Client: My target is the UPF0235 protein KC929_02990 from a Patescibacteria bacterium, possibly just one domain of it: MENKIRIAVRVQPNARVNRVEKVGVVSYRVMTTASPEAGKANQAVIKLLAKHLGVAASLITLISGGNARDKVFQIQT

The starting binder is an antibody Fv: VH: EVQLAESGGGLVQPGGSLRLSCAASGFTLSIYNMHWVRQVTGNGLEWVSTIDVDGETYYSDSVKGRFTVSRENAKNALFLQINGLRAGDTAVYYCARFIVIVSSGRLLWGRGTLVTVSS VL: DIQMTQSPSSLSASLGDRVTITCRASQTIDDYLNWYQQKPGKAPKLLIYGASNLQIGVPSRFSGSGSGTDFTLTISSLQPEDFATYYCQQINSSTPITFGQGTRLEIK

Backbone model:
Amino acid sequence: MENKIRIAVRVQPNARVNRVEKVGVVSYRVMTTASPEAGKANQAVIKLLAKHLGVAASLITLISGGNARDKVFQIQT
Amino acid sequence: EVQLAESGGGLVQPGGSLRLSCAASGFTLSIYNMHWVRQVTGNGLEWVSTIDVDGETYYSDSVKGRFTVSRENAKNALFLQINGLRAGDTAVYYCARFIVIVSSGRLLWGRGTLVTVSS
Amino acid sequence: DIQMTQSPSSLSASLGDRVTITCRASQTIDDYLNWYQQKPGKAPKLLIYGASNLQIGVPSRFSGSGSGTDFTLTISSLQPEDFATYYCQQINSSTPITFGQGTRLEIK
Repeated sequence: MENKIRIAVRVQPNARVNRVEKVGVVSYRVMTTASPEAGKANQAVIKLLAKHLGVAASLITLISGGNARDKVFQIQT
Repeated sequence: EVQLAESGGGLVQPGGSLRLSCAASGFTLSIYNMHWVRQVTGNGLEWVSTIDVDGETYYSDSVKGRFTVSRENAKNALFLQINGLRAGDTAVYYCARFIVIVSSGRLLWGRGTLVTVSS
Repeated sequence: DIQMTQSPSSLSASLGDRVTITCRASQTIDDYLNWYQQKPGKAPKLLIYGASNLQIGVPSRFSGSGSGTDFTLTISSLQPEDFATYYCQQINSSTPITFGQGTRLEIK
């Protein structure tokens, strides 16, 4: 197994709460209070995922979907 | 080759103290949440303490105020200072890394170190 | 905190029996549920991770199911080496991580 895992994330920006929900084996829905501006939402999502997974945010990299609600992140483990 | 190894257990009288150590090899300890879990002989597993990647510490109610978790990045090691020991603290103490990802390589336990508190 | 209620606390079964152990969480933990086997004097051994995924090297007679709050570990045909205590563990909340009280499996 590689030390890198990819996860699919559906992002809901401008939410009332910050929340991470697992919806599949490698699939998540992330709600963030951050604005939908891609840079801000992406950083907020990375921080929420890091907290949820118990790893440093520096281990999480956006791979695709920078301006889209459907994103792929890579986690170095 | 990813491993955790605990040490520092032993026999101690009530009210005494020990410092437990957990050496990590094959990975950088400071970029993961790290945990202490204990088991009284013949009883279940009990979470004791967590230090998260931001350095925030958390304790079970049974050990708050008596136990302190810490890490030393230069030594790649996790520590648990256990003070004011009681008979109920007699247990095997494990360090562990638990990550919420489906790969088995993300769930690590040490071999455990025995702490015995006897009057 | 998320309470994990495991049942039964002990059970006796014969070789070849199908054994079922249950674990219930006080609130949803999605599928963040692991099952461990522990033999006396040994550290816990991971059997099932993520509610239903068999750890490499674990015999296929072990299986896990469930999501949300209700989870089951099944041994389809009990073998002599399955005499052990079994624990569930939730990791949905990294602090605190909580365990079931354990199920001691005795072979008649």

How does it sit?

Consultant: The structures and effects I describe come from a prediction model, and real binding may differ. I number the heavy chain (HC) and light chain (LC) sequentially.

In CDR-H1, HC I31 and N33 form backbone hydrogen bonds with the target loop at A56 and G54, while HC Y32 rests on V55. From CDR-H2, HC D52 makes a salt bridge with target K51. CDR-H3 covers a hydrophobic patch of target I5, L53, V55 and I75. In CDR-L1, LC D31 pairs with target K22, and LC Y32 meets K22 and H52. Each design is compared with the template, meaning the best one so far.

Client: HC N33 lies against target G54, bonded backbone to backbone. What consequence is HC N33Q predicted to have?

Consultant: Predicted binding becomes weaker, and the complex no longer settles into a reliable arrangement. Glutamine keeps the amide but adds a carbon, which may be too much where the backbones approach so closely.

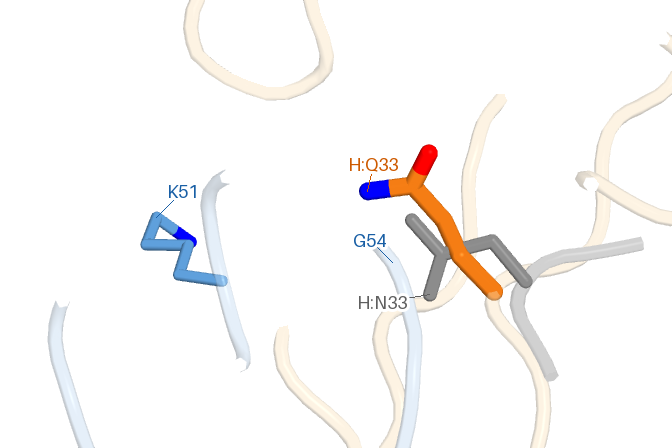
HC N33Q near target K51 and G54, with the old side chain gray, the new one orange and target residues blue. The close-ups each come from a single predicted structure, whose polar contacts are dashed; a bond that most other predictions lack is treated as absent in the text.

Client: Would HC N33F, at that same contact with G54, weaken or strengthen the modelled grip?

Consultant: It weakens it, again leaving the placement uncertain. A polar and an aromatic replacement both fare worse, so I suspect their extra size is the problem.

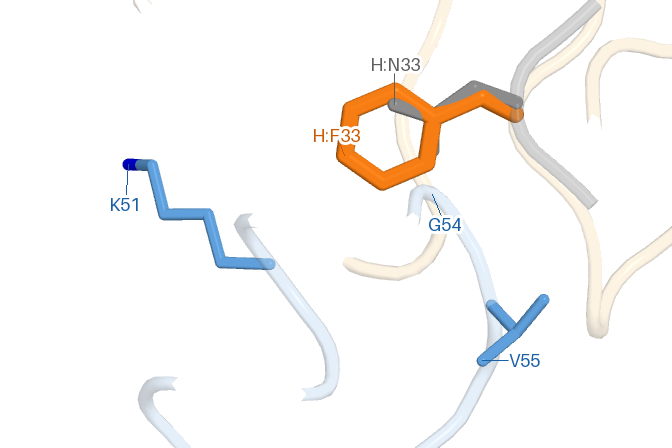
HC N33F beside target K51, G54 and V55.

Client: LC Y32 packs against target K22 and H52 and hydrogen bonds to the histidine. Does LC Y32K weaken the interaction?

Consultant: Yes, in the prediction, and no dependable pose emerges. Lysine gives up the ring and hydroxyl and could bring a positive charge close to target K22.

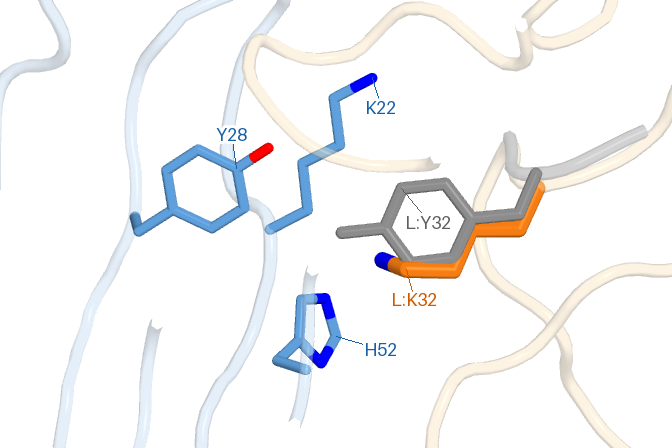
LC Y32K, laid onto the earlier design's pose, with target K22, Y28 and H52.

Client: HC V100W/LC Y32R replaces that tyrosine and a valine resting on target L53. How should it rank against the template?

Consultant: Below it in predicted binding, with no trustworthy contacts to inspect. Arginine may repel target K22, or tryptophan may crowd L53; this pair cannot separate the two.

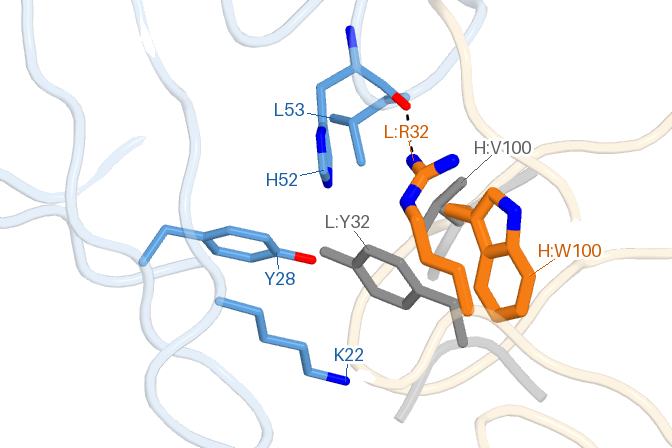
HC V100W/LC Y32R with target K22, Y28, H52 and L53.

Client: LC D30, in CDR-L1, has no lasting target contact. Does LC D30G gain or lose affinity?

Consultant: Neither; predicted affinity is conserved, and the template stays. Glycine makes no steady contact either, so this aspartate seems dispensable.

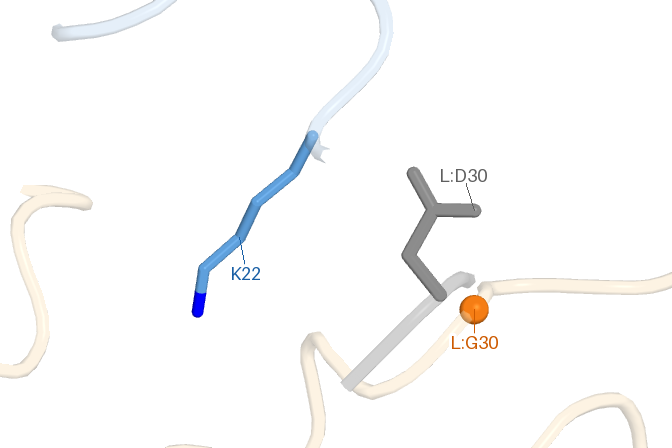
LC D30G with target K22.

Client: What does LC Y32F do to binding, at the tyrosine touching target K22 and H52?

Consultant: Binding is expected to weaken, and the docking becomes uncertain. Phenylalanine removes only the hydroxyl, suggesting that the hydrogen bond to H52 helps hold this template in place.

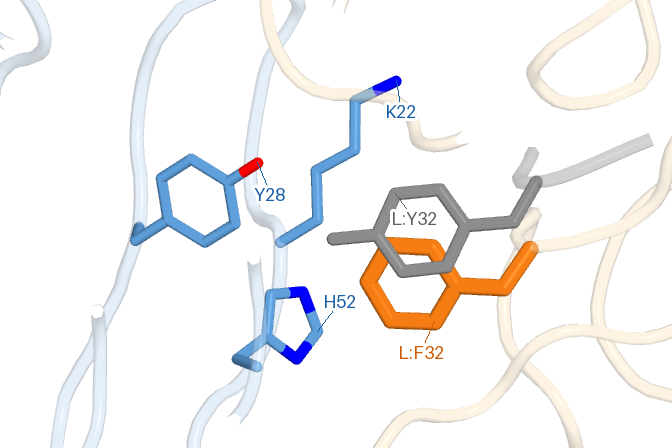
LC Y32F near target K22, Y28 and H52.

Client: HC I101 sits on target I5, L53 and I75. Would HC I101L loosen or tighten the grip?

Consultant: The modelled grip is essentially unchanged, so isoleucine stays. Leucine keeps those partners and also reaches target T77. The patch apparently accepts either hydrophobic shape.

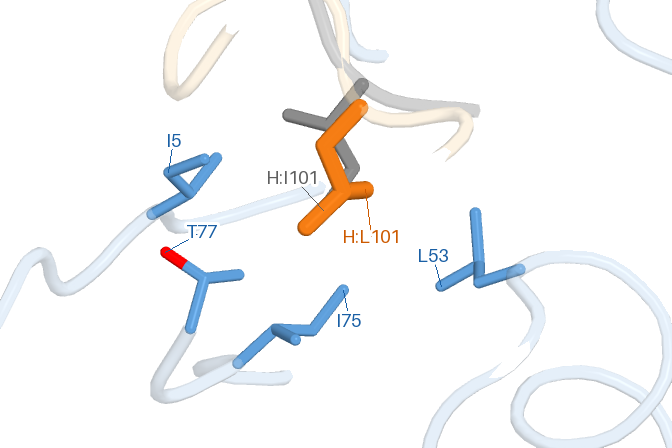
HC I101L with target I5, L53, I75 and T77.

Client: HC I31K/I101F changes that isoleucine and the one that packs against target A56 and L59, with a backbone bond to A56. Does it weaken the interaction?

Consultant: No, the predicted interaction tightens greatly, and this becomes the template. HC K31 keeps the old contacts and adds a hydrogen bond to target S58. HC F101 only grazes target K22, Y28 and L53, while HC Y32 gains contact with T77. Lysine plausibly suits its site because its carbon chain can pack while its tip bonds, but I cannot divide the credit between the edits.

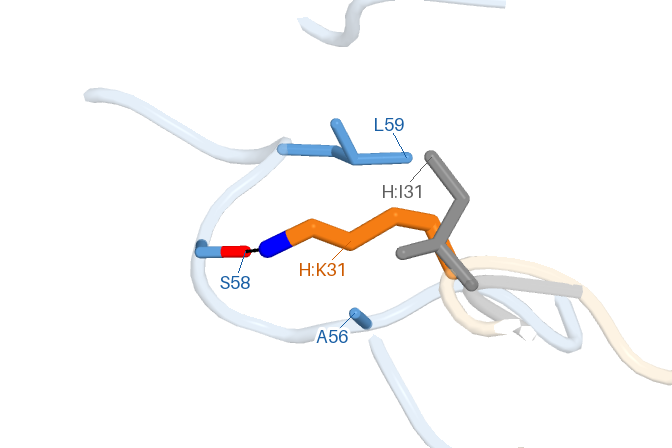
HC I31K with target A56, S58 and L59.

Client: HC F101W/LC Y32Q alters that lightly touching phenylalanine and the tyrosine bonded to target H52. Where does it rank?

Consultant: Level with the template in predicted binding, so neither edit is kept. HC W101 packs against target I5 and T77, while LC Q32 merely brushes K22. Losing the H52 bond is tolerated here, perhaps because tryptophan compensates or because this template depends less on the LC.

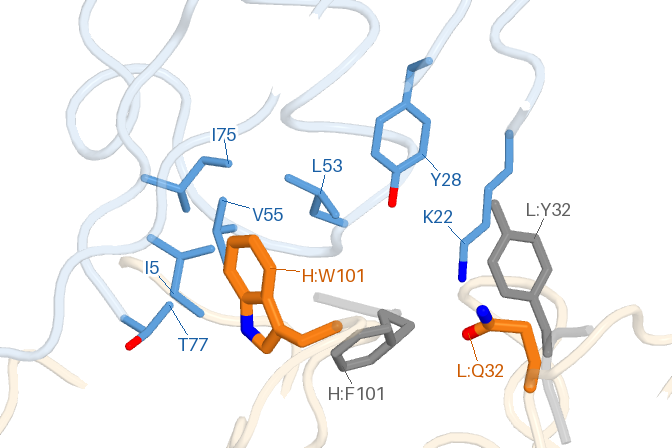
HC F101W/LC Y32Q with target I5, K22, Y28, L53, V55, I75 and T77.

Client: HC K31 contacts target A56, S58 and L59, and HC S103 skims V25 and V26. Does HC K31R/S103R gain or lose affinity?

Consultant: It loses predicted affinity. HC R31 keeps A56 and L59 but drops the S58 hydrogen bond, and HC R103 hardly reaches V25. Positive charge at HC 31 may not suffice without lysine's geometry, though the other arginine could be responsible.

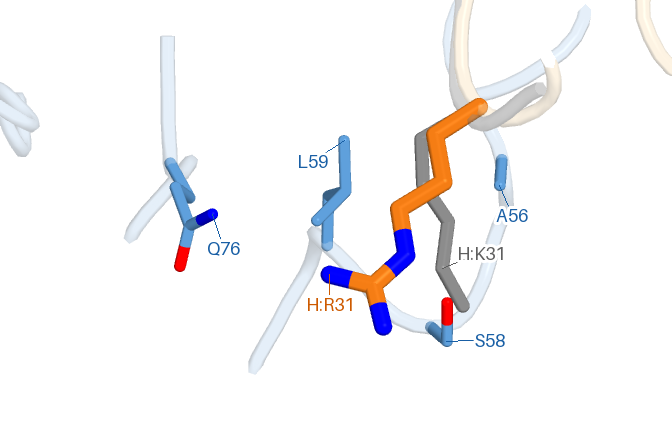
HC K31R with target A56, S58, L59 and Q76.

Client: HC K31I/I99P restores isoleucine in place of the S58-bonded lysine and changes a CDR-H3 residue lightly touching target L53 and V55. What follows for binding?

Consultant: Predicted binding becomes much weaker. The S58 bond disappears, HC P99 only skims L53, and HC Y32 loses target L59 and T77. New packing of HC F101 on V55 and HC V102 on V25 does not compensate. The missing bond fits a role for lysine, but proline could also distort CDR-H3.

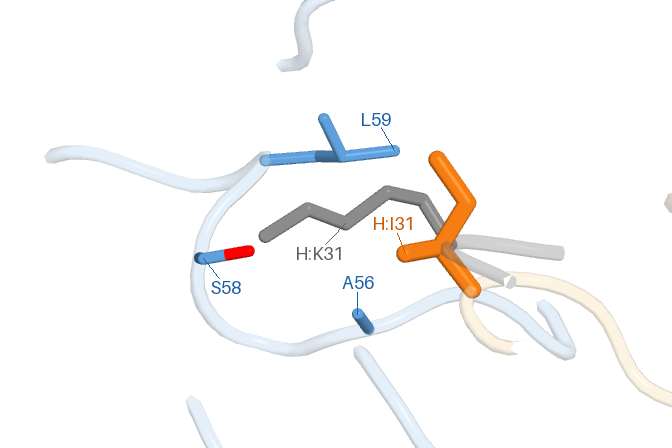
HC K31I with target A56, S58 and L59.

Client: In this template, HC V100 packs against target L53 and shares a backbone hydrogen bond with it. Does HC V100L weaken or strengthen the grip?

Consultant: Neither, by the prediction, and valine stays. Leucine gives up L53 and lies against target T77 instead, so one contact may be offsetting the loss of another.

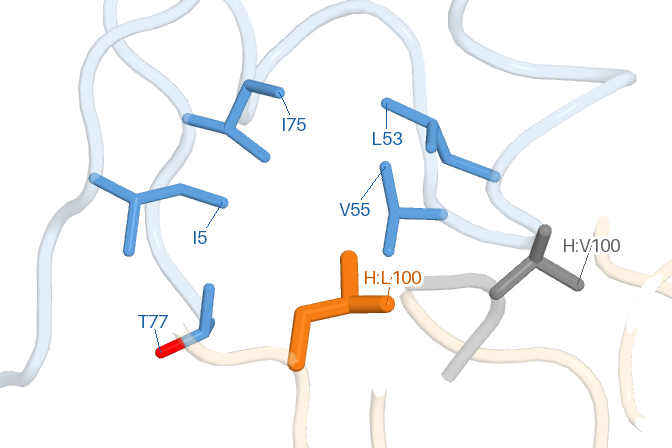
HC V100L, with the old binder laid onto the new pose, near target I5, L53, V55, I75 and T77.

Client: HC V100S/R106T changes that valine and an arginine that now just brushes target N3. Does it weaken the interaction?

Consultant: No, the computed interaction is essentially unaffected, and the template stands. HC S100 retains both the packing and the backbone bond at L53, HC T106 has no steady partner, and HC V102 picks up target V25. A backbone bond needs no particular side chain, which may explain why serine is tolerated.

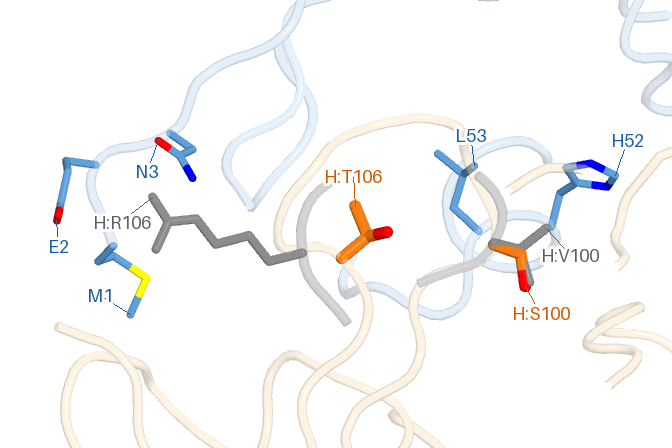
HC V100S/R106T with target M1, E2, N3, H52 and L53.

Client: HC V102 rests on target I5. How should HC V102S be ranked?

Consultant: Level with the template in predicted binding, so it is not adopted. Serine packs against target V25 and hydrogen bonds to its backbone, while HC Y32 loses T77. The polar gain may roughly balance the lost packing.

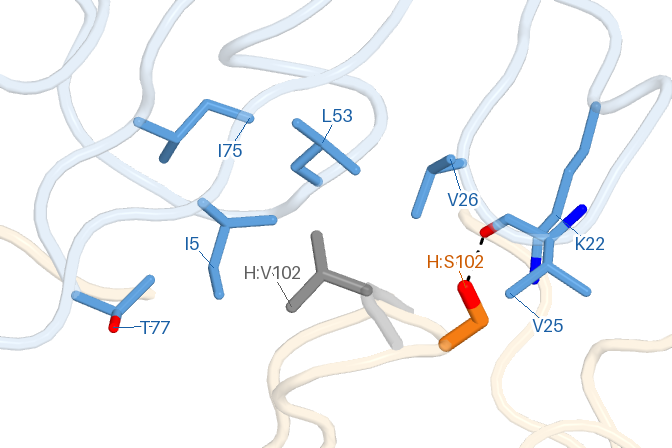
HC V102S with target I5, K22, V25, V26, L53, I75 and T77.

Client: Does HC V100R, replacing the valine against target L53, gain or lose affinity?

Consultant: It gains predicted affinity and becomes the template. Arginine preserves the L53 packing and backbone bond, and adds packing on target H52 and a hydrogen bond to its backbone. H52 lies near the end of a helix, where exposed carbonyls can welcome a positive donor. That reach, which leucine and serine lack, probably explains the gain.

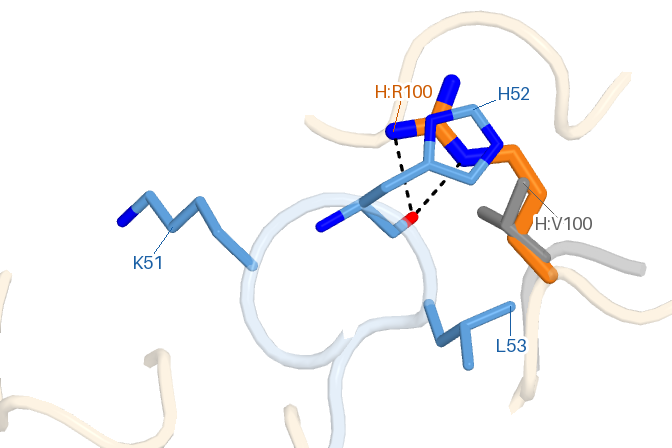
HC V100R with target K51, H52 and L53.

Client: LC S93, in CDR-L3, has no steady partner on the target. What consequence does LC S93D have?

Consultant: None; predicted binding is unchanged, and serine stays. Aspartate finds no partner either, presumably being too distant to form a salt bridge.

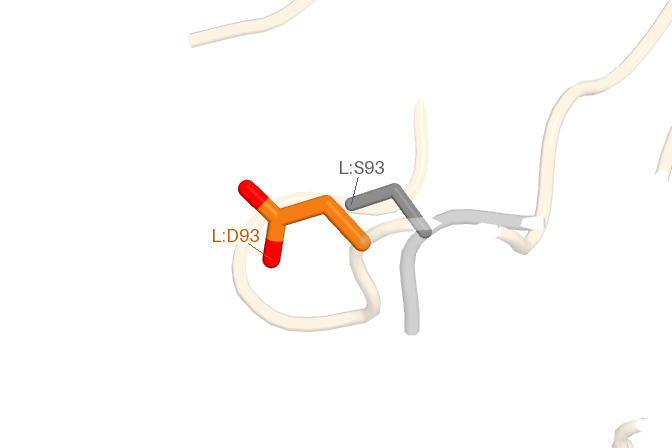
LC S93D, with no target residue close enough to draw.

Client: HC T57, in CDR-H2, also makes no lasting contact. Would HC T57K weaken or strengthen the grip?

Consultant: The expected grip is about the same, so the edit is dropped. Even the longer lysine does not engage the target.

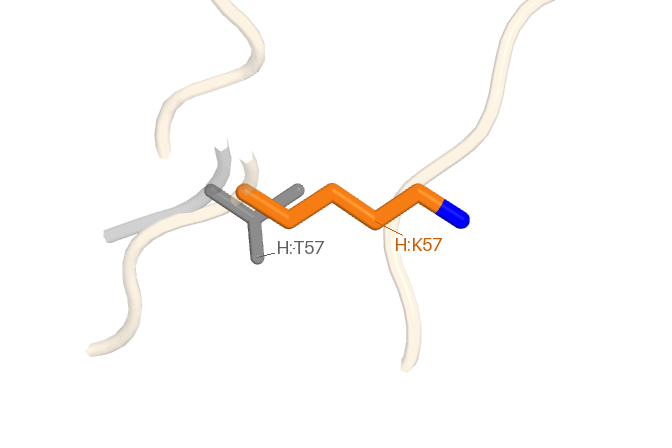
HC T57K, with no target residue near enough to show.

Client: Which design is best overall?

Consultant: The one carrying HC I31K/V100R/I101F: VH: EVQLAESGGGLVQPGGSLRLSCAASGFTLSKYNMHWVRQVTGNGLEWVSTIDVDGETYYSDSVKGRFTVSRENAKNALFLQINGLRAGDTAVYYCARFIRFVSSGRLLWGRGTLVTVSS VL: DIQMTQSPSSLSASLGDRVTITCRASQTIDDYLNWYQQKPGKAPKLLIYGASNLQIGVPSRFSGSGSGTDFTLTISSLQPEDFATYYCQQINSSTPITFGQGTRLEIK

It is predicted to bind far better than the start, with moderate confidence in the interface. In this complex, HC F101 packs against target I5, L53, I75 and T77.

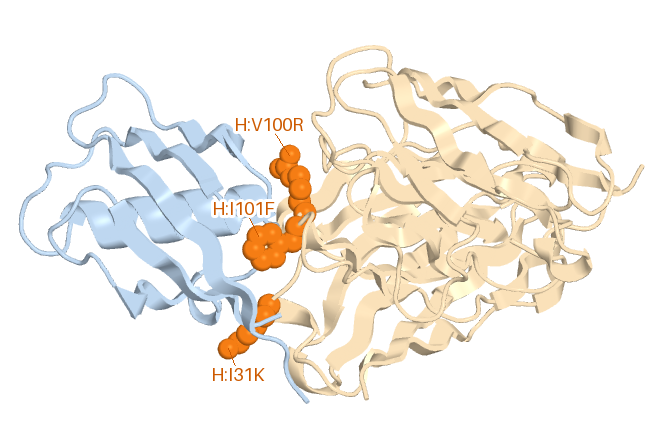
The final complex, with the target pale blue, the binder pale orange and side chains that differ from the start as orange spheres.

Client: So what does this target want from a binder?

Consultant: The predictions favor close backbone contact with target L53, G54 and A56, flanked by long side chains that both pack and donate hydrogen bonds. That means lysine at HC 31 reaching target S58, though it was never changed alone, and arginine at HC 100 reaching the H52 backbone, the best isolated evidence. They favor the compact asparagine at HC 33 and a hydrophobic residue at HC 101 over target I5, L53 and I75.

Tyrosine is the safest choice at LC 32, beside target K22 and H52, although glutamine is tolerated in one combination. The salt bridges from HC D52 to target K51 and LC D31 to target K22 persist, but no edit tests them.

The predictions argue against larger residues at HC 33 and against phenylalanine or positive charge at LC 32. Proline at HC 99 and arginine at HC 103 are suspect, though each appears only with another edit. Edits at LC 30, LC 93 and HC 57, which make no steady contact, bring no predicted gain.